# Designing an antibody Fv against a KTSC domain-containing protein

The target is a KTSC domain-containing protein from Phyllobacteriaceae.

Target sequence: MPAPLPQRAPRLRGAVPRIRRQPIRSTSIHEVGYDPDTRMLDVKFIGGGLYRYADVPPFLHEALLIAPSPGRFVNERIRGRFGCHRIG

Starting Fv, with each chain numbered sequentially: VH: EVQLQQSGPELEKPGASVKISCMASGYDIAETLLNWVKQSNGKSLEWIGNIYPSRDYIRYNQKFKDKATLTVDKSSSTAYMQLKSLTSEDSAVYYCARPTPEYLYDQQFGYWGQGTSVTVSS VL: DIVMTQSPATLSVTPGDRVSLSCRASQSISNYLHWYQQKSHESPRLLIKYASESVIPSRFSGSGSGSDFTLSINSVEPEDVGVYYCQNGYSVPPTFGSGTKLEIK

In silico complex, binder last:
Amino acid sequence: MPAPLPQRAPRLRGAVPRIRRQPIRSTSIHEVGYDPDTRMLDVKFIGGGLYRYADVPPFLHEALLIAPSPGRFVNERIRGRFGCHRIG
Amino acid sequence: EVQLQQSGPELEKPGASVKISCMASGYDIAETLLNWVKQSNGKSLEWIGNIYPSRDYIRYNQKFKDKATLTVDKSSSTAYMQLKSLTSEDSAVYYCARPTPEYLYDQQFGYWGQGTSVTVSS
Amino acid sequence: DIVMTQSPATLSVTPGDRVSLSCRASQSISNYLHWYQQKSHESPRLLIKYASESVIPSRFSGSGSGSDFTLSINSVEPEDVGVYYCQNGYSVPPTFGSGTKLEIK
Repeated sequence: MPAPLPQRAPRLRGAVPRIRRQPIRSTSIHEVGYDPDTRMLDVKFIGGGLYRYADVPPFLHEALLIAPSPGRFVNERIRGRFGCHRIG
Repeated sequence: EVQLQQSGPELEKPGASVKISCMASGYDIAETLLNWVKQSNGKSLEWIGNIYPSRDYIRYNQKFKDKATLTVDKSSSTAYMQLKSLTSEDSAVYYCARPTPEYLYDQQFGYWGQGTSVTVSS
Repeated sequence: DIVMTQSPATLSVTPGDRVSLSCRASQSISNYLHWYQQKSHESPRLLIKYASESVIPSRFSGSGSGSDFTLSINSVEPEDVGVYYCQNGYSVPPTFGSGTKLEIK
């Protein structure tokens, strides 16, 4: 499945809390980070921006890490289903 | 037809180990999460953990991390759970379970094995 | 861990009654709530997923979101006897309620 299209997401104003990210093996996603206390999921796209998704259940972050196609997973289970801001 | 067929009842002594099997048919066992659930006293349900064989991914409930070991033999389409250092508190029915097909990574359990009774006697 | 509280523990009803079973989560789980039926000497059977999505067309319906959920049985039949469990599918670990036993008078 091709890379997910970037969402229309406004930039957040001011300082944004950092989330530690880790590389993921994908043709469309460079890194993924998740804070289980705030339930925020960061996705850094290859050749694209960094997006923060709000209120993402912990099990969906774990599913993303094991999905055969992380890009397809984001497109099918994350994009359009959670509030989103571009943060980089 | 998705089916999960578990091994038969076990009667064991305290301190022993037991290995329960769950044979999957009707799908590729390597391509979805397989979960294990303990039912104590015919009522209390507790999630033990799950395994995703395609990534050698195993997740344990903290309560069971020193009790249970999950494995899969892909060639026989069979998952296993080993319980070690058995006590009377391990007496229960144990189920394997997986999500419905449209949500392969979900934490809802659409297919269940028939259950394996483990009885630990003194 | 998220605690799931079910009430009542036992519900005795007459065939044909419309009944409701309550499930409460200790914190919001959005709509990641699943309902199971377990008949005597059987495995649990998934009835409702995501609070309201029926797995099998039936007399069972689910409602609620956040932390308060209800399973409704339109018209109870004798084969509905069993224990009904709600299950949090939001957190890791997923957790179950203690069940509501449905009995026929």

All structures and outcomes here are computed, so any change in binding is a prediction rather than a measurement.

## Round 1: light-chain G89L

Light-chain G89L is predicted to be tolerated, with no clear gain. The CDR-L3 glycine only grazes target F59, whereas leucine packs against the ring. Around it, contacts are traded: heavy-chain N50 and Q107 gain hydrogen bonds to target E62, but heavy-chain R59 loses its salt bridge to that glutamate and light-chain V92 leaves target F59. These changes may cancel out. The starting design remains the parent sequence.

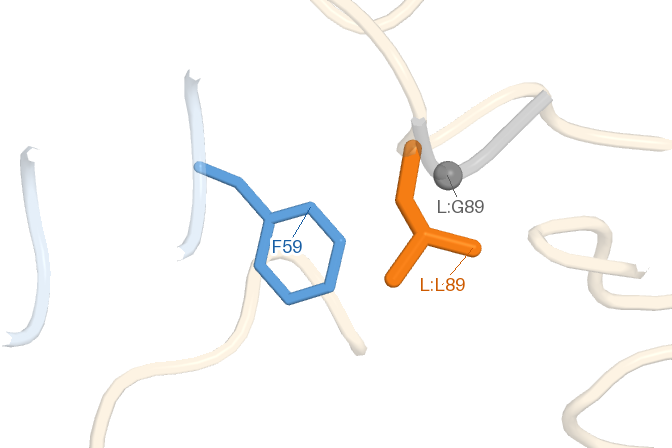
Light-chain G89L beside target F59, with the old side chain in gray, the new one in orange and the target in blue. Dashes in these pictures mark polar contacts in a single prediction; the text follows the consensus of the predictions, so the two can differ.

## Round 2: heavy-chain Y105L

Heavy-chain Y105L scores far above the parent sequence. The CDR-H3 tyrosine lies against target A63, I66 and F73. Leucine keeps the helical A63 and I66, gives up F73 and picks up A67 in the adjoining loop, while heavy-chain Y103 gains a hydrogen bond to target R81. Alanine and isoleucine make a nonpolar surface, which a compact aliphatic side chain probably fits better than a long ring with a polar tip. The swap is carried forward.

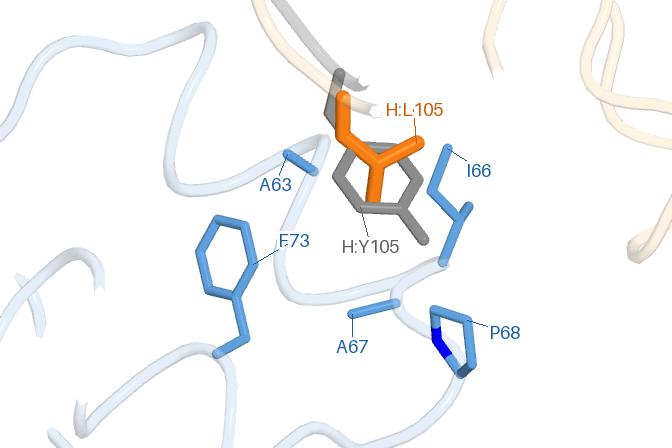
Heavy-chain Y105L with target A63, I66, A67, P68 and F73.

## Round 3: heavy-chain Y57N and light-chain Y32G

Together, heavy-chain Y57N and light-chain Y32G are predicted to be damaging. In CDR-H2, asparagine still touches target I66 but lacks the tyrosine's hydrogen bond to target E62. In CDR-L1, glycine removes the ring that covers target P57 and F59. Light-chain Y50 now meets target F59, but light-chain V92 loses it. Either missing tyrosine could account for the drop, and neither swap is kept.

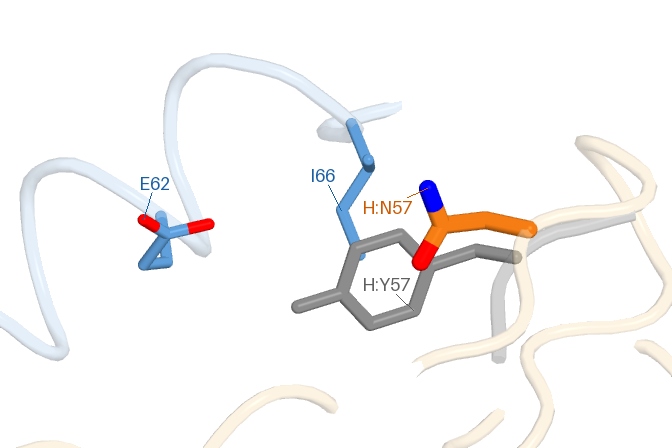
Heavy-chain Y57N with target E62 and I66.

## Round 4: heavy-chain T100D

Heavy-chain T100D scores level with the parent sequence. Neither threonine nor aspartate makes a lasting contact with the target from this CDR-H3 position. The added negative charge apparently finds no partner, and the threonine stays.

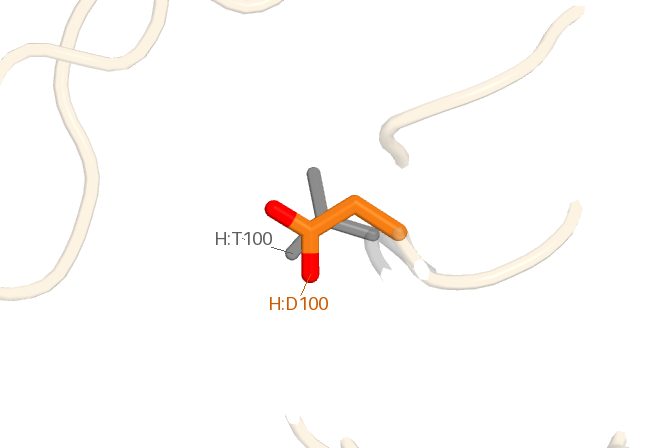
Heavy-chain T100D, with no target residue near enough to draw.

## Round 5: heavy-chain L104P and light-chain P93S

The pairing of heavy-chain L104P with light-chain P93S is predicted to be advantageous. Neither position holds a steady contact with the target before or after, so the effect is presumably indirect. Light-chain V92 shifts from target F59 onto P58 and E62, and heavy-chain Y57 adds packing against target E62.

Proline restricts the backbone, so adding one to CDR-H3 and removing one from CDR-L3 could change how both loops present their neighboring side chains. Which swap matters is unresolved, and both enter the parent sequence.

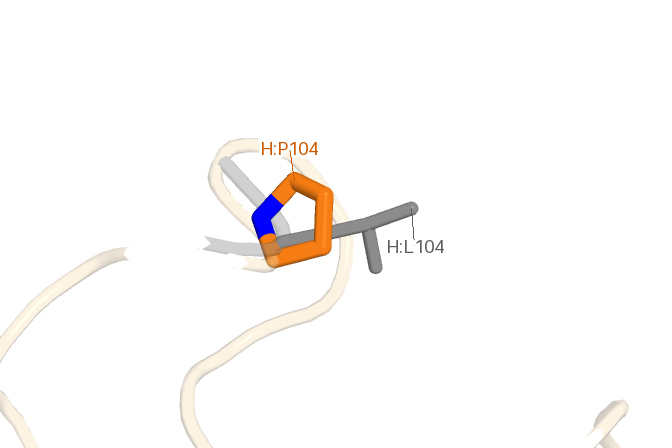
Heavy-chain L104P, with no target residue within drawing range.

## Round 6: heavy-chain L105Y

Restoring the tyrosine with heavy-chain L105Y scores below the parent sequence. The ring keeps leucine's contacts with target A63, I66 and A67 and reaches on to P68 and F73. Heavy-chain L33 gains packing on target I66, while heavy-chain Y57 loses its packing on target E62. Tyrosine thus touches more of the target and still fares worse, which agrees with round 2 and suggests that fit matters more here than reach. Leucine stays.

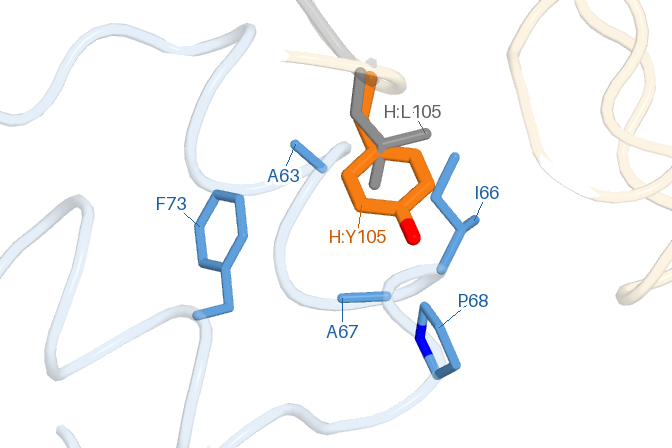
Heavy-chain L105Y with target A63, I66, A67, P68 and F73.

## Round 7: heavy-chain L105M and Q107F

Heavy-chain L105M with Q107F is predicted to be damaging. Methionine holds target A63 and I66 but misses A67, and phenylalanine packs against target F59 as the glutamine does. A flexible, unbranched chain may fill the leucine's place less well, or the new ring may sit awkwardly in CDR-H3. The pair cannot separate these explanations, and the parent sequence is unchanged.

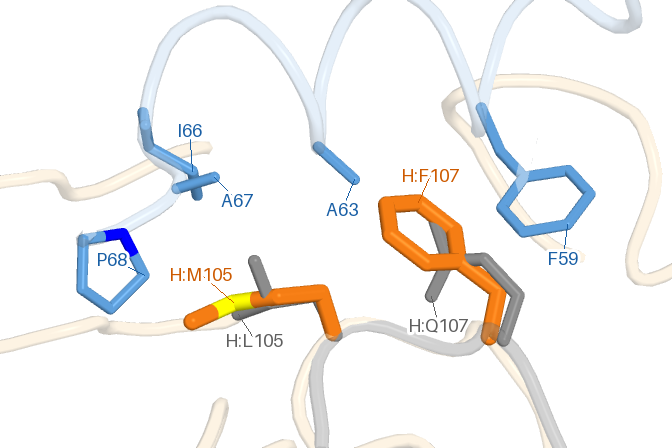
Heavy-chain L105M and Q107F with target F59, A63, I66, A67 and P68.

## Round 8: light-chain Y90M and S91F

Light-chain Y90M and S91F are predicted to be tolerated as a pair. Methionine loses the tyrosine's hydrogen bond to R39, on a target strand, yet preserves the packing on target R39, P57 and P58 and the main-chain hydrogen bond with target F59. Next door, phenylalanine rests on target P58, which serine only brushes. Either the tyrosine hydroxyl contributes little or the new packing makes up for it. Neither swap is adopted.

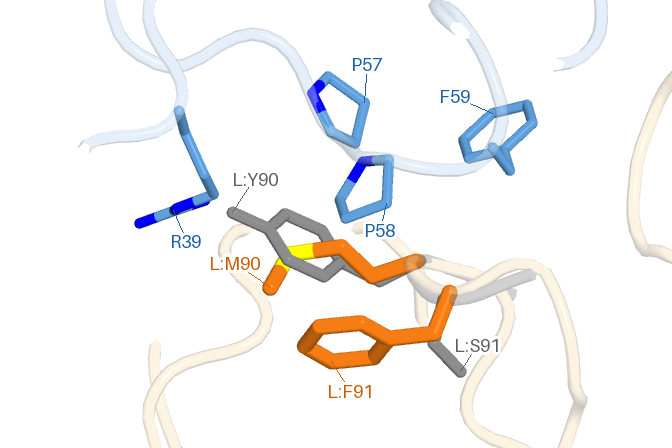
Light-chain Y90M and S91F with target R39, P57, P58 and F59.

## Round 9: heavy-chain R59F and light-chain Y90T

Combining heavy-chain R59F with light-chain Y90T scores far below the parent sequence. The variant cannot be placed reliably on the target, so its contacts are unknown. Phenylalanine cannot replace the arginine's salt bridge to target E62, and threonine is probably too short to span target R39, P57 and P58 as tyrosine and methionine do. Either loss may be responsible, and both swaps are dropped.

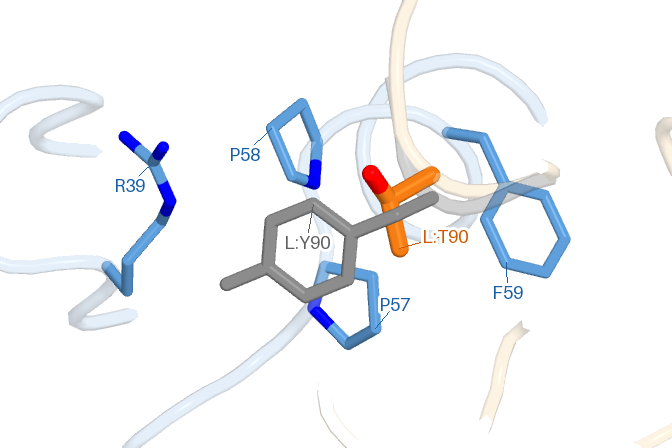
Light-chain Y90T, laid onto the parent sequence's pose, with target R39, P57, P58 and F59.

## Round 10: heavy-chain R59L and L105P

Heavy-chain R59L with L105P is predicted to be severely damaging. Leucine at 59 loses the salt bridge to target E62 and finds no stable contact in its place. Proline at 105 only skims target A63, letting go of I66 and A67. Heavy-chain P104 now meets target F73, and heavy-chain Y103 leaves target R77, hinting at a reshaped CDR-H3. A charge pair and a hydrophobic contact disappear together, so neither can take the blame alone. The parent sequence stands.

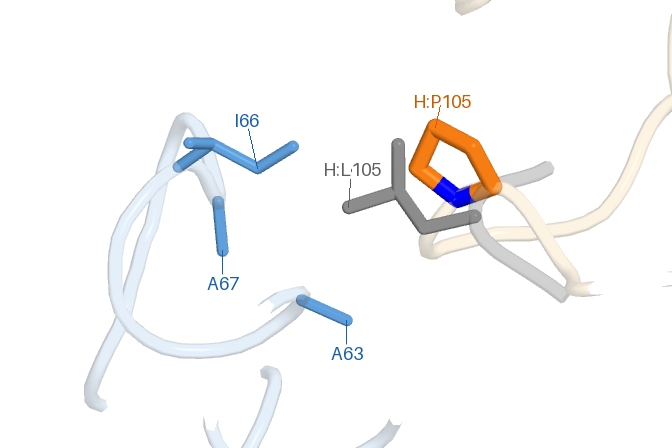
Heavy-chain L105P with target A63, I66 and A67.

## Round 11: heavy-chain Y57E and light-chain G89Y

With heavy-chain Y57E and light-chain G89Y, the design scores far below the parent sequence. Glutamate retains target I66 but loses both the hydrogen bond and the packing with target E62, whose like charge may repel it. The new light-chain tyrosine packs on target F59, while heavy-chain Q107 loses that same residue, which suggests crowding. Both explanations are plausible, and neither swap goes forward.

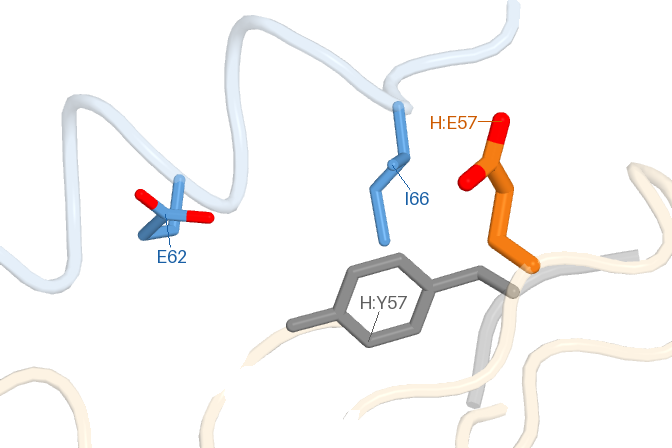
Heavy-chain Y57E with target E62 and I66.

## Round 12: light-chain G89I

On its own, light-chain G89I is predicted to be damaging. Isoleucine packs on target F59 where glycine hardly reaches, and heavy-chain Q107 again loses its hold on that ring. The leucine of round 1 is tolerated without displacing Q107, though on an earlier parent sequence. The cost therefore seems to depend on side-chain shape or loop context as well as size. Glycine is retained.

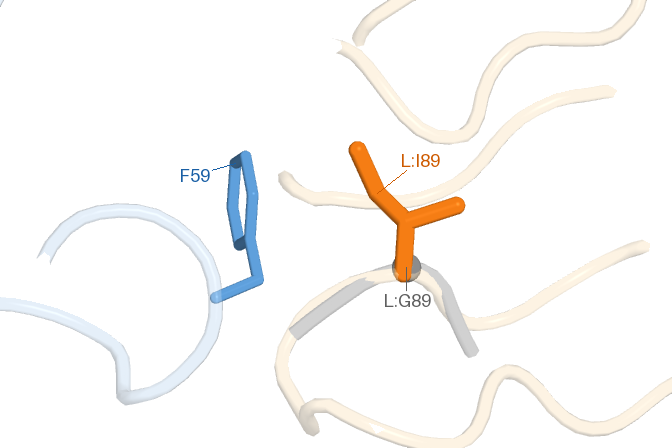
Light-chain G89I beside target F59.

## Round 13: heavy-chain P53A

Heavy-chain P53A is predicted to be neutral. This CDR-H2 position lies next to heavy-chain Y52, which packs on target I66, but neither proline nor alanine engages the target itself. The loop apparently manages without the proline's rigidity, and the parent sequence stays as it is.

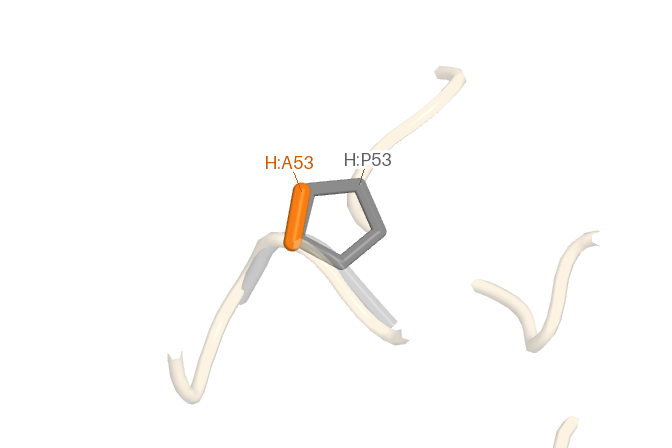
Heavy-chain P53A, with no target residue close enough to show.

## Round 14: light-chain V92L

Light-chain V92L scores about the same as the parent sequence. Both side chains lie against target P58 and E62, so the extra carbon reaches no new partner. A branched aliphatic residue of either size seems adequate at this spot on the helix, and valine stays.

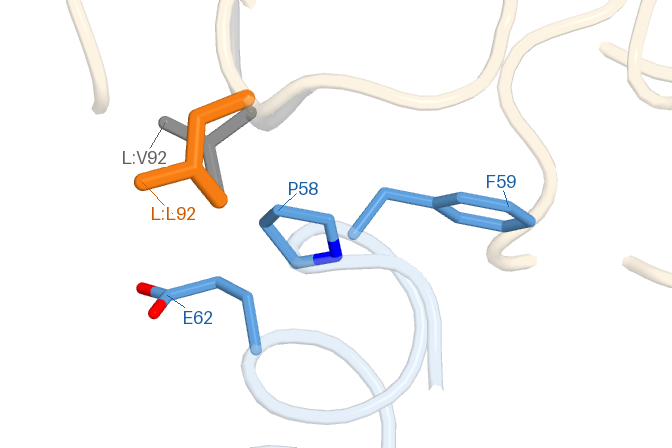
Light-chain V92L with target P58, F59 and E62.

## Round 15: heavy-chain Q108N

Shortening the side chain with heavy-chain Q108N is predicted to be tolerated, without benefit. Unlike its neighbor Q107, this CDR-H3 residue has no persistent target contact in either form, so there is little for a shorter amide to alter. The swap is not kept.

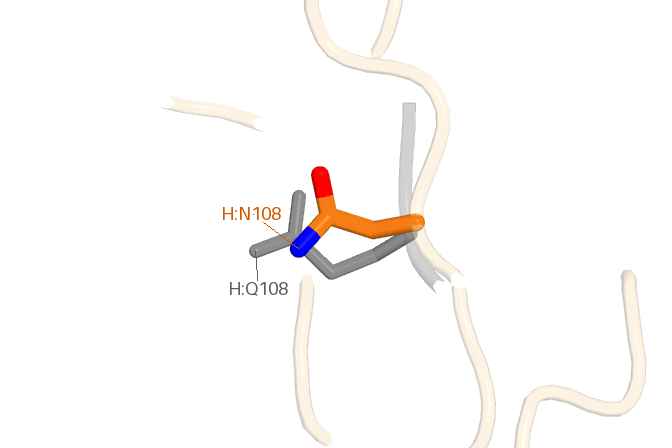
Heavy-chain Q108N, with no target residue near enough to appear.

## Round 16: heavy-chain Y57N

Heavy-chain Y57N, this time alone, scores on a par with the parent sequence. Asparagine keeps target I66 and gives up the hydrogen bond and packing with target E62, while heavy-chain R59 adds packing against that glutamate, perhaps compensating. Tyrosine stays, but its hydrogen bond looks dispensable. This points to light-chain Y32G as the likelier cause of the drop in round 3, although the parent sequence has changed since then.

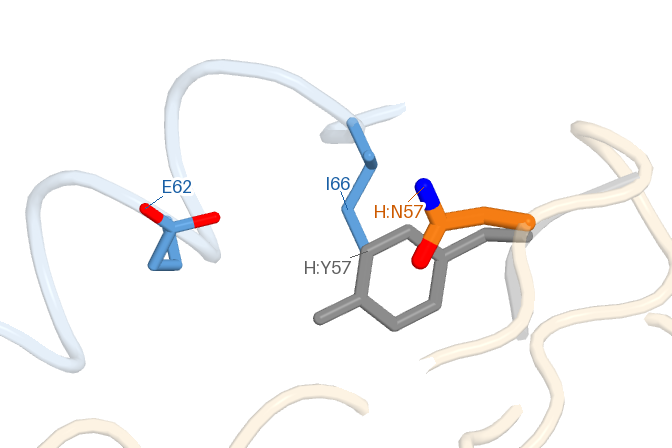
Heavy-chain Y57N with target E62 and I66.

## Round 17: light-chain Q27V

Light-chain Q27V makes no appreciable difference to predicted binding. The CDR-L1 glutamine has only a glancing contact with target R39, and the shorter valine has none that holds. So marginal a contact probably contributes little, and the swap is set aside.

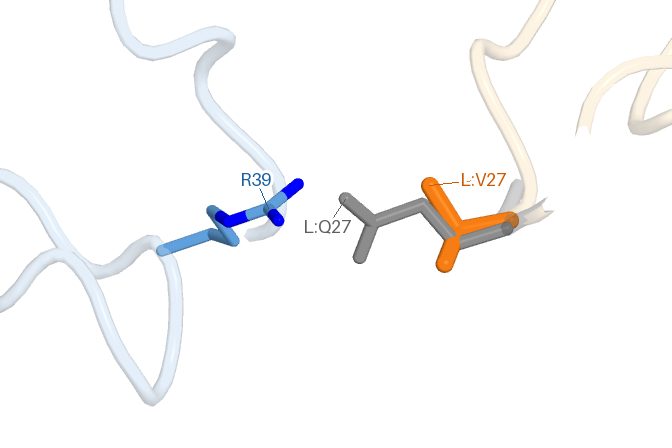
Light-chain Q27V near target R39.

## The resulting design

The best design is the parent sequence from round 5, carrying heavy-chain L104P and Y105L and light-chain P93S. It scores far above the starting design, and its interface is modelled with confidence.

Final Fv: VH: EVQLQQSGPELEKPGASVKISCMASGYDIAETLLNWVKQSNGKSLEWIGNIYPSRDYIRYNQKFKDKATLTVDKSSSTAYMQLKSLTSEDSAVYYCARPTPEYPLDQQFGYWGQGTSVTVSS VL: DIVMTQSPATLSVTPGDRVSLSCRASQSISNYLHWYQQKSHESPRLLIKYASESVIPSRFSGSGSGSDFTLSINSVEPEDVGVYYCQNGYSVSPTFGSGTKLEIK

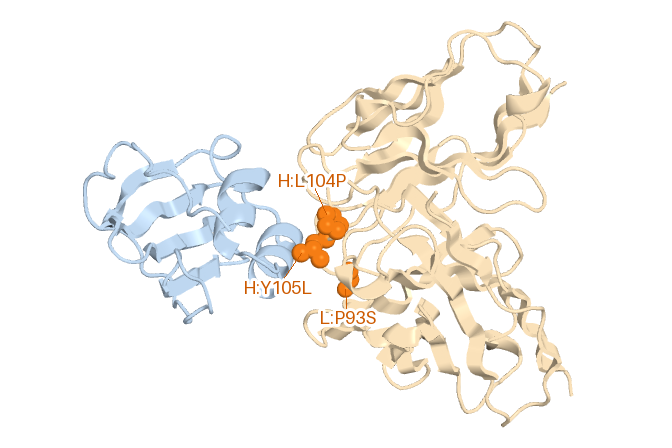
The whole final complex, with the target in pale blue, the Fv in pale orange and the side chains that differ from the start as orange spheres.

## What this target wants from a binder

The predictions favor a compact, branched hydrophobe against target A63, I66 and A67. Leucine at heavy-chain 105 is the best-supported choice, outscoring tyrosine in both directions of the swap. Heavy-chain Y52, R55 and Y57 also pack around target I66, with R55 hydrogen-bonding to the target backbone from I66 to P68.

Around target P57, P58 and F59, the models favor broad nonpolar cover from light-chain Y32, Y90 and V92, with room for heavy-chain Q107 to reach F59. Light-chain 90 appears to need a long or aromatic side chain, and light-chain 92 accepts valine or leucine. Glycine is the safe choice at light-chain 89, where added bulk never helps and isoleucine hurts.

Complementary charges flank this packing: heavy-chain R59 pairs with target E62, and heavy-chain D106 with target R77, which heavy-chain Y103 and light-chain Y50 also contact. Both salt bridges look worth keeping, although D106 is untested and R59 is only replaced alongside other swaps.

With the same caution about paired swaps, the predictions favor keeping heavy-chain P104 and light-chain S93 together, and avoiding an acid at heavy-chain 57, proline at heavy-chain 105 and small residues at light-chain 32 and 90.